Interviewer: The target is a flavodoxin family protein from Kineosporia, with this sequence: MRALLVYESVFGNTESVARAVAAGLGTVMHTDIHTVASAPAALPDDVGLLVVGAPVGLVTSHGRDLAHRAGLPARSGDVHMDDWLRKLRPATIPAASFGTSVHSPFPAAPTNPLGFRLHHLGMRLMRHEIFWTQDTLGPLAGRELDHARAWAEYLATEVAGSPRPAAPDVRCLTVAN

The starting minibinder is: DELRRAYRELLRQVREIVRRNPDDRRAYHEMGDLFDDWLFRRAGDDDDRYEALYRLVHEVIAEVFR

Folding the sequences together gives this model.
């Protein structure tokens, strides 16, 4: 059983987080990491945890349109996370998502469109997390990579160490504090 | 009409979440739970409806943090 981590990154911030997440998952279980462009077209049969990550504002086509109109660098014509997820076959494996966003007085909308896609596939949604950047182009806020590693280790430990809990509805995507 | 009532209720709830949660990460998760519950119930399987409702959530956030 392995974890599959797929990420989309435009500014490098999400890639940095994804590498920290992969490191945390890797302390517990074999972990494959892919960009969304290099991700397999179908989930391998031995995947027991799917983790997906993208910049918060660039998951939906609406958010990508807004970024484009604002002149932000957004890769057109590339494979996007929502496109990849829509092509997956339904599955009931555990799944988690993460996003990156500027930590500002105008926070990004705290929605989980990745969770919406995962839920639509039938996945057992475990957790969603946000990782803060100081600005659009980075860098990440001081302790965010440490947080990403710890968060990921917790996810993998939950999957590897116990029977799968009943999947909550989407209202329970966040970690219990 | 119904969307206007939903918008005003979301504003009220978001302002309360922000007020009671000085920690931004906790506020983020509580707002996320609120918005995802709201979006998932109303969008169902309809991607276009999800994206339209997502725009309204953006307007709520812009108003709260104006």

Designer: All structures and binding effects here come from computation, not measurement.

Interviewer: What does D24E/F40W/I61W do to the binder?

Designer: Predicted affinity rises, and this mutant becomes the template. In helix 2, E24 keeps the hydrogen bond to target H103, while W40 retains the target's G115, F116 and H119 and also reaches L125. In helix 3, W61 adds contacts with target F106 and A108, including a hydrogen bond to the F106 backbone. The larger rings plausibly bury more surface, though no mutation is isolated.

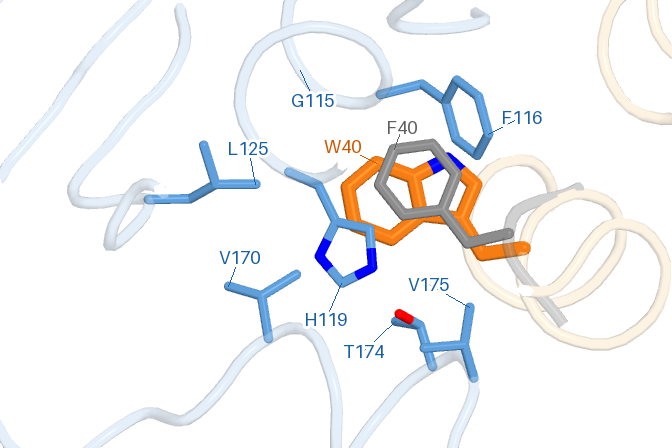
F40W near target G115, F116, H119 and L125, with the old side chain gray, the new one orange and target residues blue. In every panel, a dashed line is a polar contact in that particular model; a bond that most other predictions lack is treated as absent in the text.

Interviewer: And F35L/E59D on that template?

Designer: It brings a large predicted gain, so both mutations carry forward. L35, in helix 2, keeps target P110 and T111 and adds A109, perhaps because leucine fits this loop better than a rigid ring. Helix 3 position 59 has no steady target contact before or after. The contacts hardly explain so large a change.

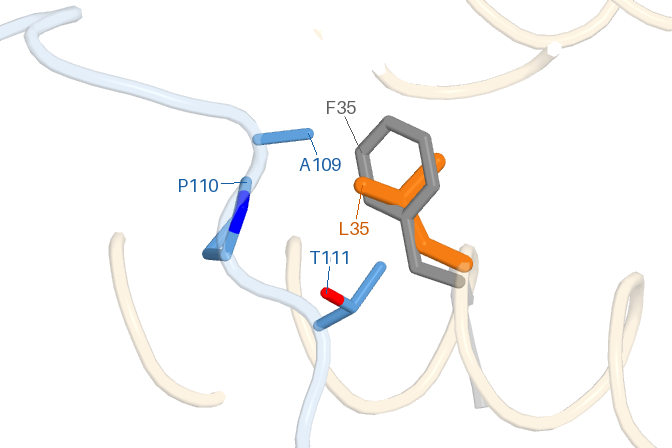
F35L beside target A109, P110 and T111.

Interviewer: What about E24N/D36R/E51F?

Designer: Predicted affinity falls sharply. N24 still bonds to target H103, but in helix 2, R36 loses aspartate's hydrogen bond to the target N112 backbone. In helix 3, F51 trades salt bridges with target R86 and R117 for contact with T60 and H62. Those lost polar interactions are the likely cost.

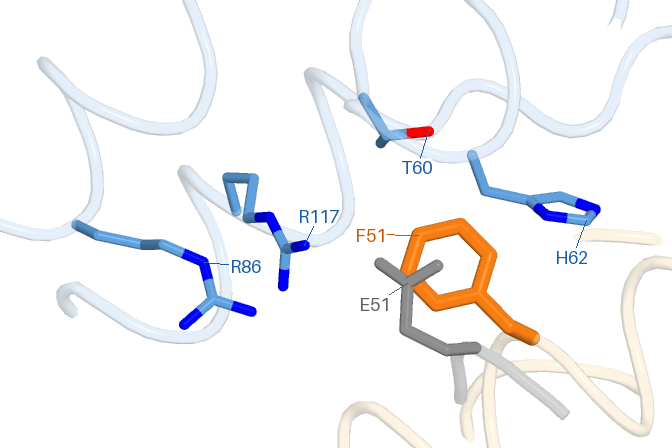
E51F among target T60, H62, R86 and R117.

Interviewer: How does G32Q/R55Q fare?

Designer: It is predicted to bind more weakly. Glycine 32, in helix 2, only grazes target P110, whereas glutamine contacts P110 through N112 and hydrogen-bonds to H128. Binder H29 meanwhile loses H128, and helix 3 position 55 touches target H62 either way. Crowding is possible, but the contacts give no clear reason.

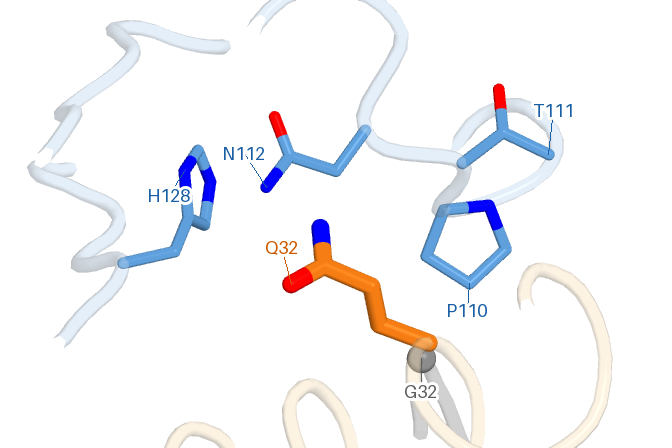
G32Q near target P110, T111, N112 and H128.

Interviewer: What happens with V14A/Y54F/F65Y?

Designer: There is a large predicted loss. In helix 3, removing the hydroxyl at 54 leaves a ring that touches target T111 instead of T60, H62 and P113, while Y65 keeps F106 and adds P107. In helix 1, A14 loses valine's light touch on target F106, and binder V18 comes away too. Disturbed packing at either site could be responsible.

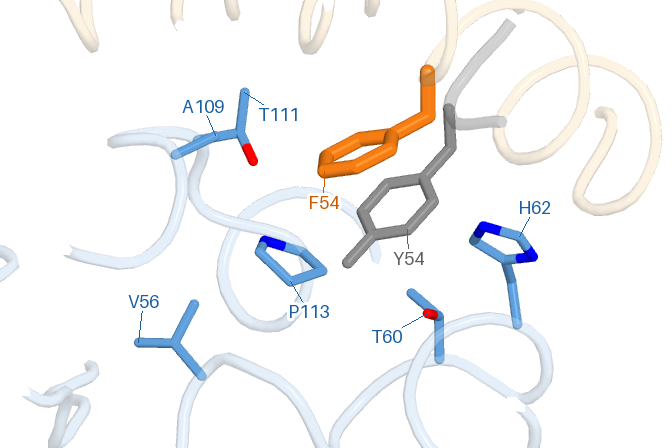
Y54F near target T60, H62, T111 and P113.

Interviewer: And G32D/G44S/E51P?

Designer: Predicted affinity drops steeply, and no reliable complex emerges. Proline cannot make E51's salt bridges to target R86 and R117, and may distort helix 3. The two glycines, including 44 in the loop near target F116, had only marginal contacts, but may leave useful room or flexibility.

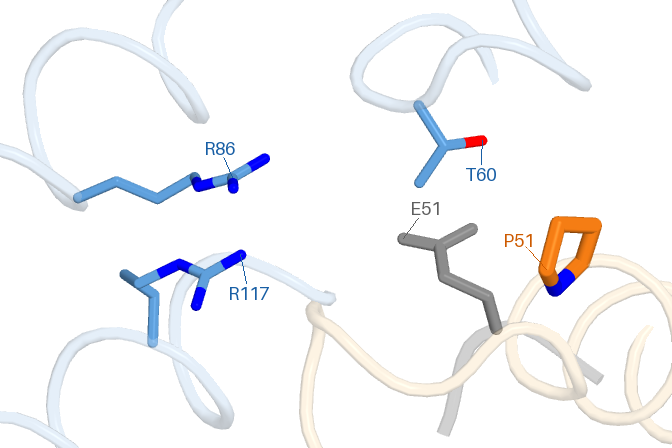
E51P near target T60, R86 and R117.

Interviewer: What does R25K/Y50L/R55N give?

Designer: It is predicted to bind far more weakly, with its placement uncertain. The template's R25, in helix 2, forms salt bridges with target E129 and E144 and bonds to the I130 backbone. Lysine keeps the charge but offers fewer hydrogen-bonding directions. Leucine may also poorly replace Y50's ring, in helix 3, against target P113 and F116, while N55 has less reach toward H62.

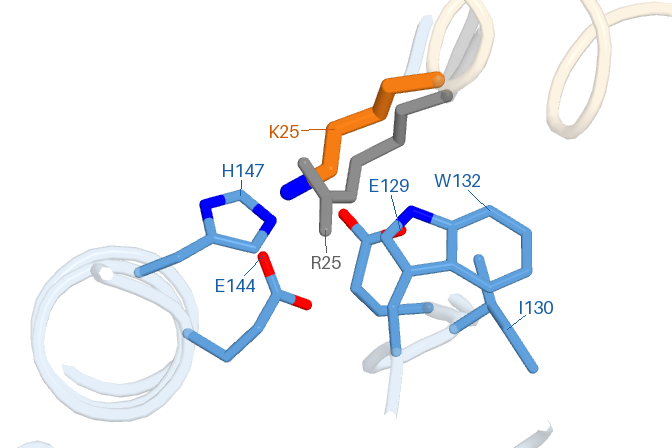
R25K, overlaid on the template's pose, near target E129, I130 and E144.

Interviewer: How about D33N/D36N?

Designer: Predicted affinity is essentially unchanged, so the template stays. Both sit in helix 2. N36 preserves the backbone hydrogen bond to target N112 and adds one to P110, while position 33 exchanges a faint contact with target H128 for T174. A backbone partner can bond with a neutral amide, so these charges seem dispensable.

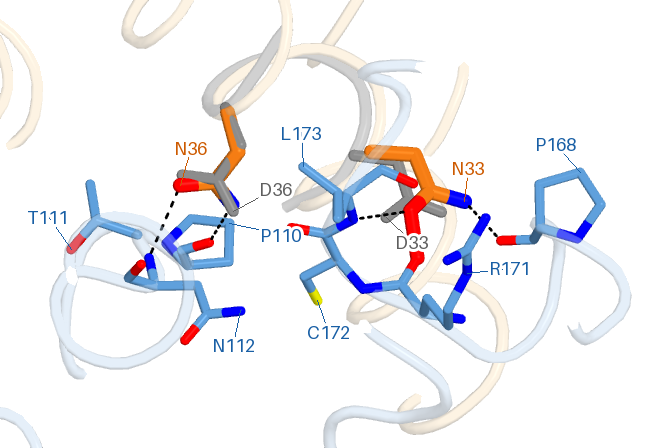
D33N/D36N near target P110, T111 and N112.

Interviewer: What is the result for R25E/L39F/F65D?

Designer: Predicted affinity decreases greatly, and the binder has no dependable position. E25 would put an acid beside target E129 and E144, and D65 a charge where a ring met target F106. Both look unfavorable, and they obscure the effect of enlarging L39, which contacts target T111 from helix 2.

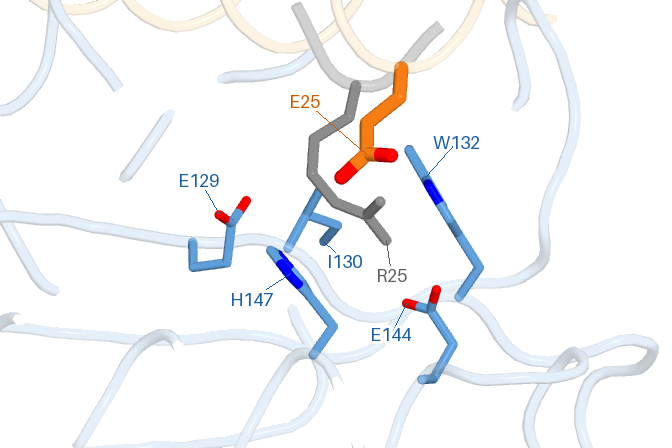
R25E, overlaid on the template's pose, near target E129, I130 and E144.

Interviewer: And R25N/Y28W/E51L?

Designer: The predicted loss is large. In helix 2, W28 keeps target P110, I130 and W132 and adds V56, S101 and a bond to the H103 backbone. However, N25 bonds to target W132 in place of arginine's partners, and L51 has no lasting contact. Losing salt bridges at both positions probably outweighs the extra packing.

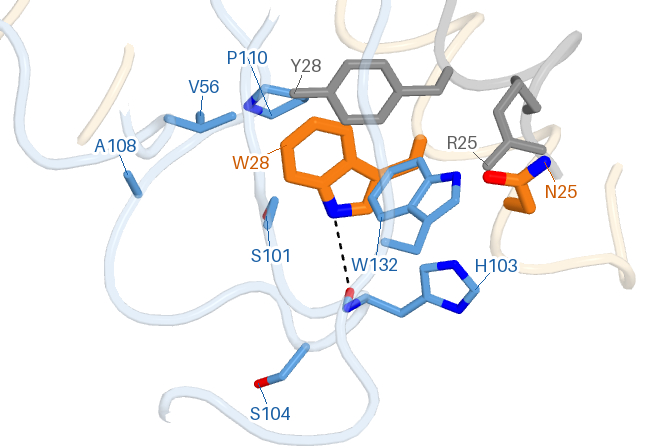
R25N/Y28W near target V56, S101, H103, P110 and W132.

Interviewer: What about V18I/L35W/D47F?

Designer: Predicted affinity falls a long way. In helix 3, F47 rests against target F116 and R117 but gives up aspartate's salt bridges with R86 and R117. I18, in helix 1, loses target F106, and W35 loses A109. Each larger side chain sacrifices something, so the cost may be shared.

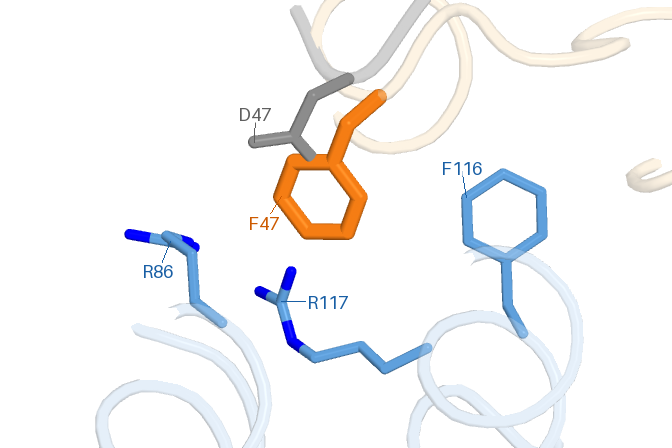
D47F beside target R86, F116 and R117.

Interviewer: How does V14Y/Y28W compare?

Designer: It is predicted to bind more weakly. W28 adds target H128 and E129 to tyrosine's contacts, but Y14 finds no stable partner, and binder V18 and F65 both lose target F106. The added bulk may upset the hydrophobic cluster around that ring.

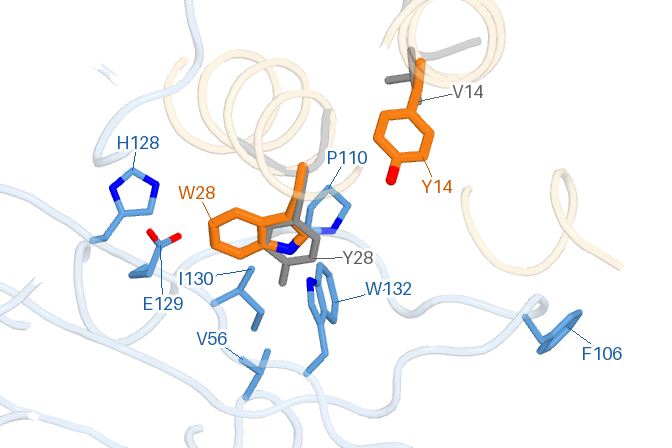
V14Y/Y28W near target F106, P110, H128, E129 and W132.

Interviewer: And Y7F/R55Q/V57A?

Designer: Predicted affinity increases, making this the new template. F7, in helix 1, and A57, in helix 3, just brush target P110, where their predecessors brushed A109 or T111. Q55 keeps target H62. Elsewhere, binder V14 settles against F106, D36 bonds to T111, and Y28 moves from P110 and W132 to P107. Trimming side chains may let the helices seat differently. R55Q also appeared with G32Q, which casts suspicion on G32Q for that earlier predicted loss.

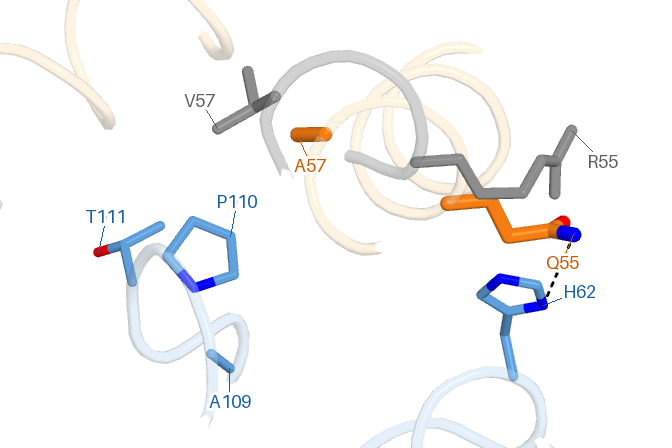
R55Q/V57A near target H62, A109, P110 and T111.

Interviewer: What does L35N/E51D/D59P do to this template?

Designer: It gives a large predicted loss and no trustworthy arrangement. N35 makes a hydrophobic contact with target P110 polar, and the shorter D51 may not reach target R86. D59 hydrogen-bonds to target H62 in this template, and proline would remove that bond while straining helix 3.

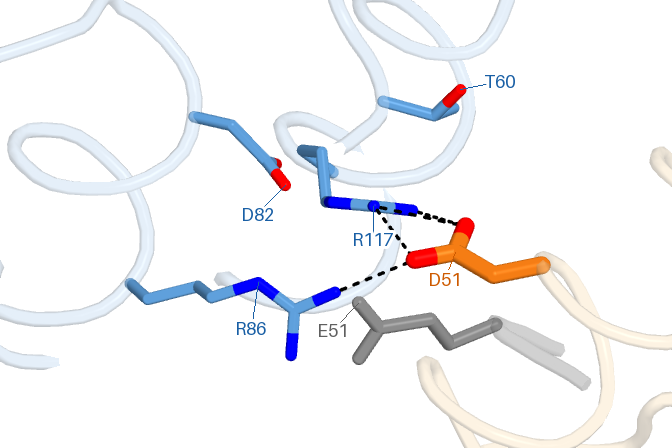
E51D near target T60, D82, R86 and R117.

Interviewer: How about F7H/E51K?

Designer: Predicted affinity plunges, and the docking is unresolved. Although E51 lies near the like-charged target D82, it pairs with R86, which lysine would probably repel. H7 also adds polarity at a position with little target contact, so it could disturb the binder's own packing.

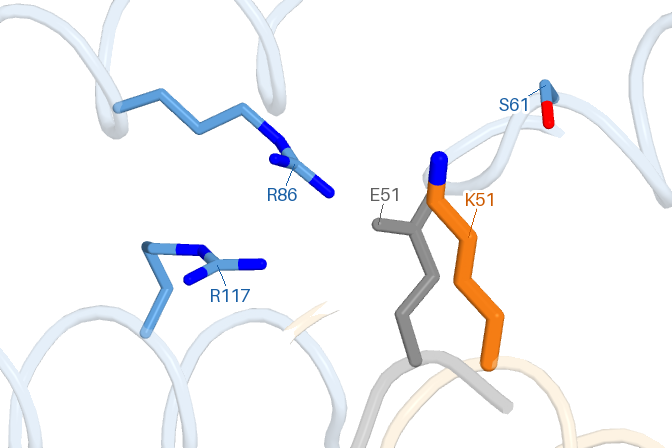
E51K near target S61, R86 and R117.

Interviewer: What happens with E24Y/D47G/Y54R?

Designer: This mutant is predicted to bind much more weakly, and its pose shifts. Y24 exchanges the hydrogen bond to target H103 for contacts with S104 and W132. G47 loses the salt bridges to target R86 and R117. R54 keeps target T111 and P113 but loses T60, P110 and the T111 backbone bond. Together these changes probably loosen both contacting helices.

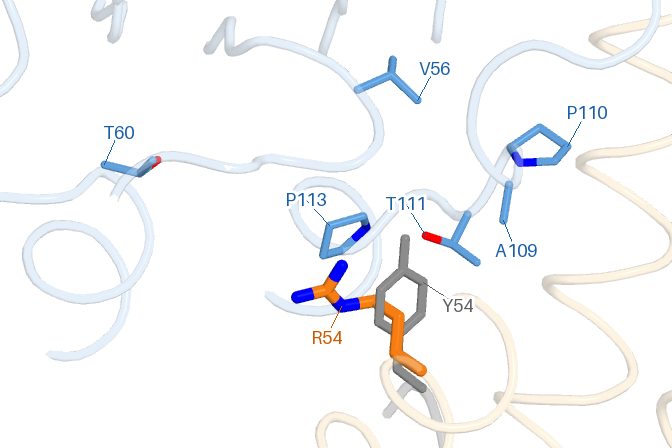
Y54R near target T60, P110, T111 and P113.

Interviewer: And D47E/H58D/F65Y?

Designer: Predicted affinity decreases. In helix 3, H58 lies against target G57, L66, A109 and P110 and bonds to the A108 backbone. Aspartate makes only glancing contacts, and its charge likely suits this mostly nonpolar spot poorly. E47 keeps target R86 and bonds to H120 but loses R117, while Y65 leaves F106.

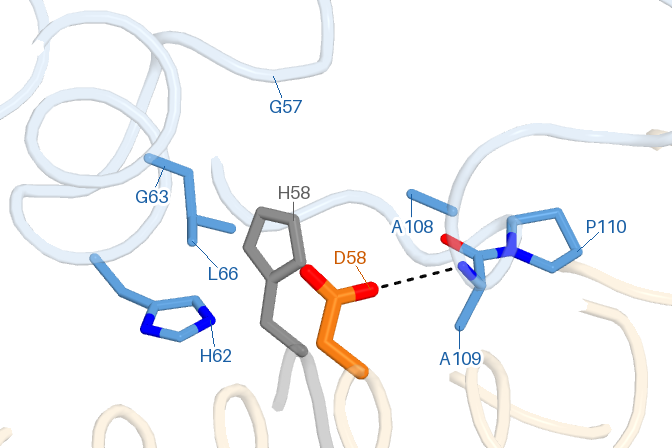
H58D among target G57, L66, A108, A109 and P110.

Interviewer: What does D47I/W61F give?

Designer: The predicted loss is large, and the binder changes position. I47 touches target F116 and R117 but cannot form salt bridges. F61 retains only target F106, losing A109, P110 and the bond to the P107 backbone. Phenylalanine lacks tryptophan's breadth and ring NH, so either mutation could contribute.

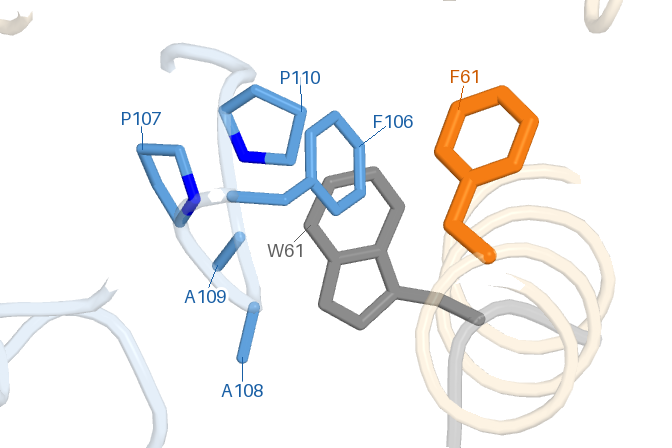
W61F beside target F106, P107, A109 and P110.

Interviewer: Which design comes out best overall?

Designer: The template carrying Y7F/D24E/F35L/F40W/R55Q/V57A/E59D/W61 in place of I61 is predicted to bind far more tightly than the start, with a confidently modelled interface. Its sequence is: DELRRAFRELLRQVREIVRRNPDERRAYHEMGDLLDDWLWRRAGDDDDRYEALYQLAHDVWAEVFR

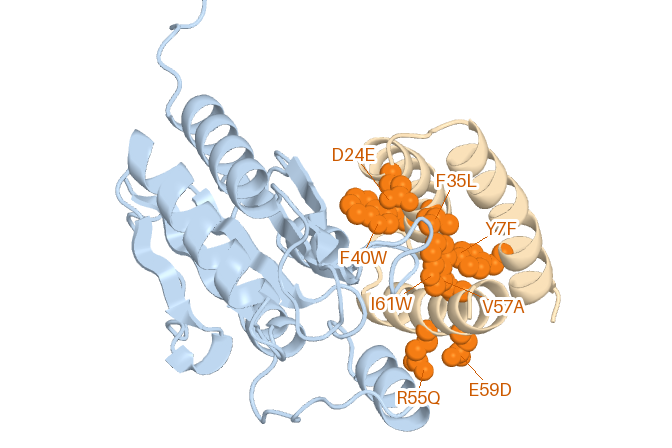
The whole final complex, with the target pale blue, the binder pale orange and side chains that differ from the start as orange spheres.

Interviewer: So what does this target want from a binder?

Designer: The predictions favor hydrophobic and aromatic cover along the target loop from F106 to P113. Binder V14, V18, W61 and F65 surround F106, L35 meets P110, and Y54 and H58 combine ring packing with backbone hydrogen bonds. Binder W40 and Y50 cover the adjoining target helix around F116.

They also favor matched charges, with binder R25 against target E129 and E144, and binder D47 and E51 facing the patch formed by target R86 and R117. Binder position 36 appears to need a small hydrogen-bonding side chain, either aspartate or asparagine.

They disfavor removing or reversing those matched charges, putting proline in helix 3, replacing contacting rings with charged residues, and adding bulk at binder 14, 28, 32 or 35. Because the mutations always come in groups, these preferences for individual positions remain inferences.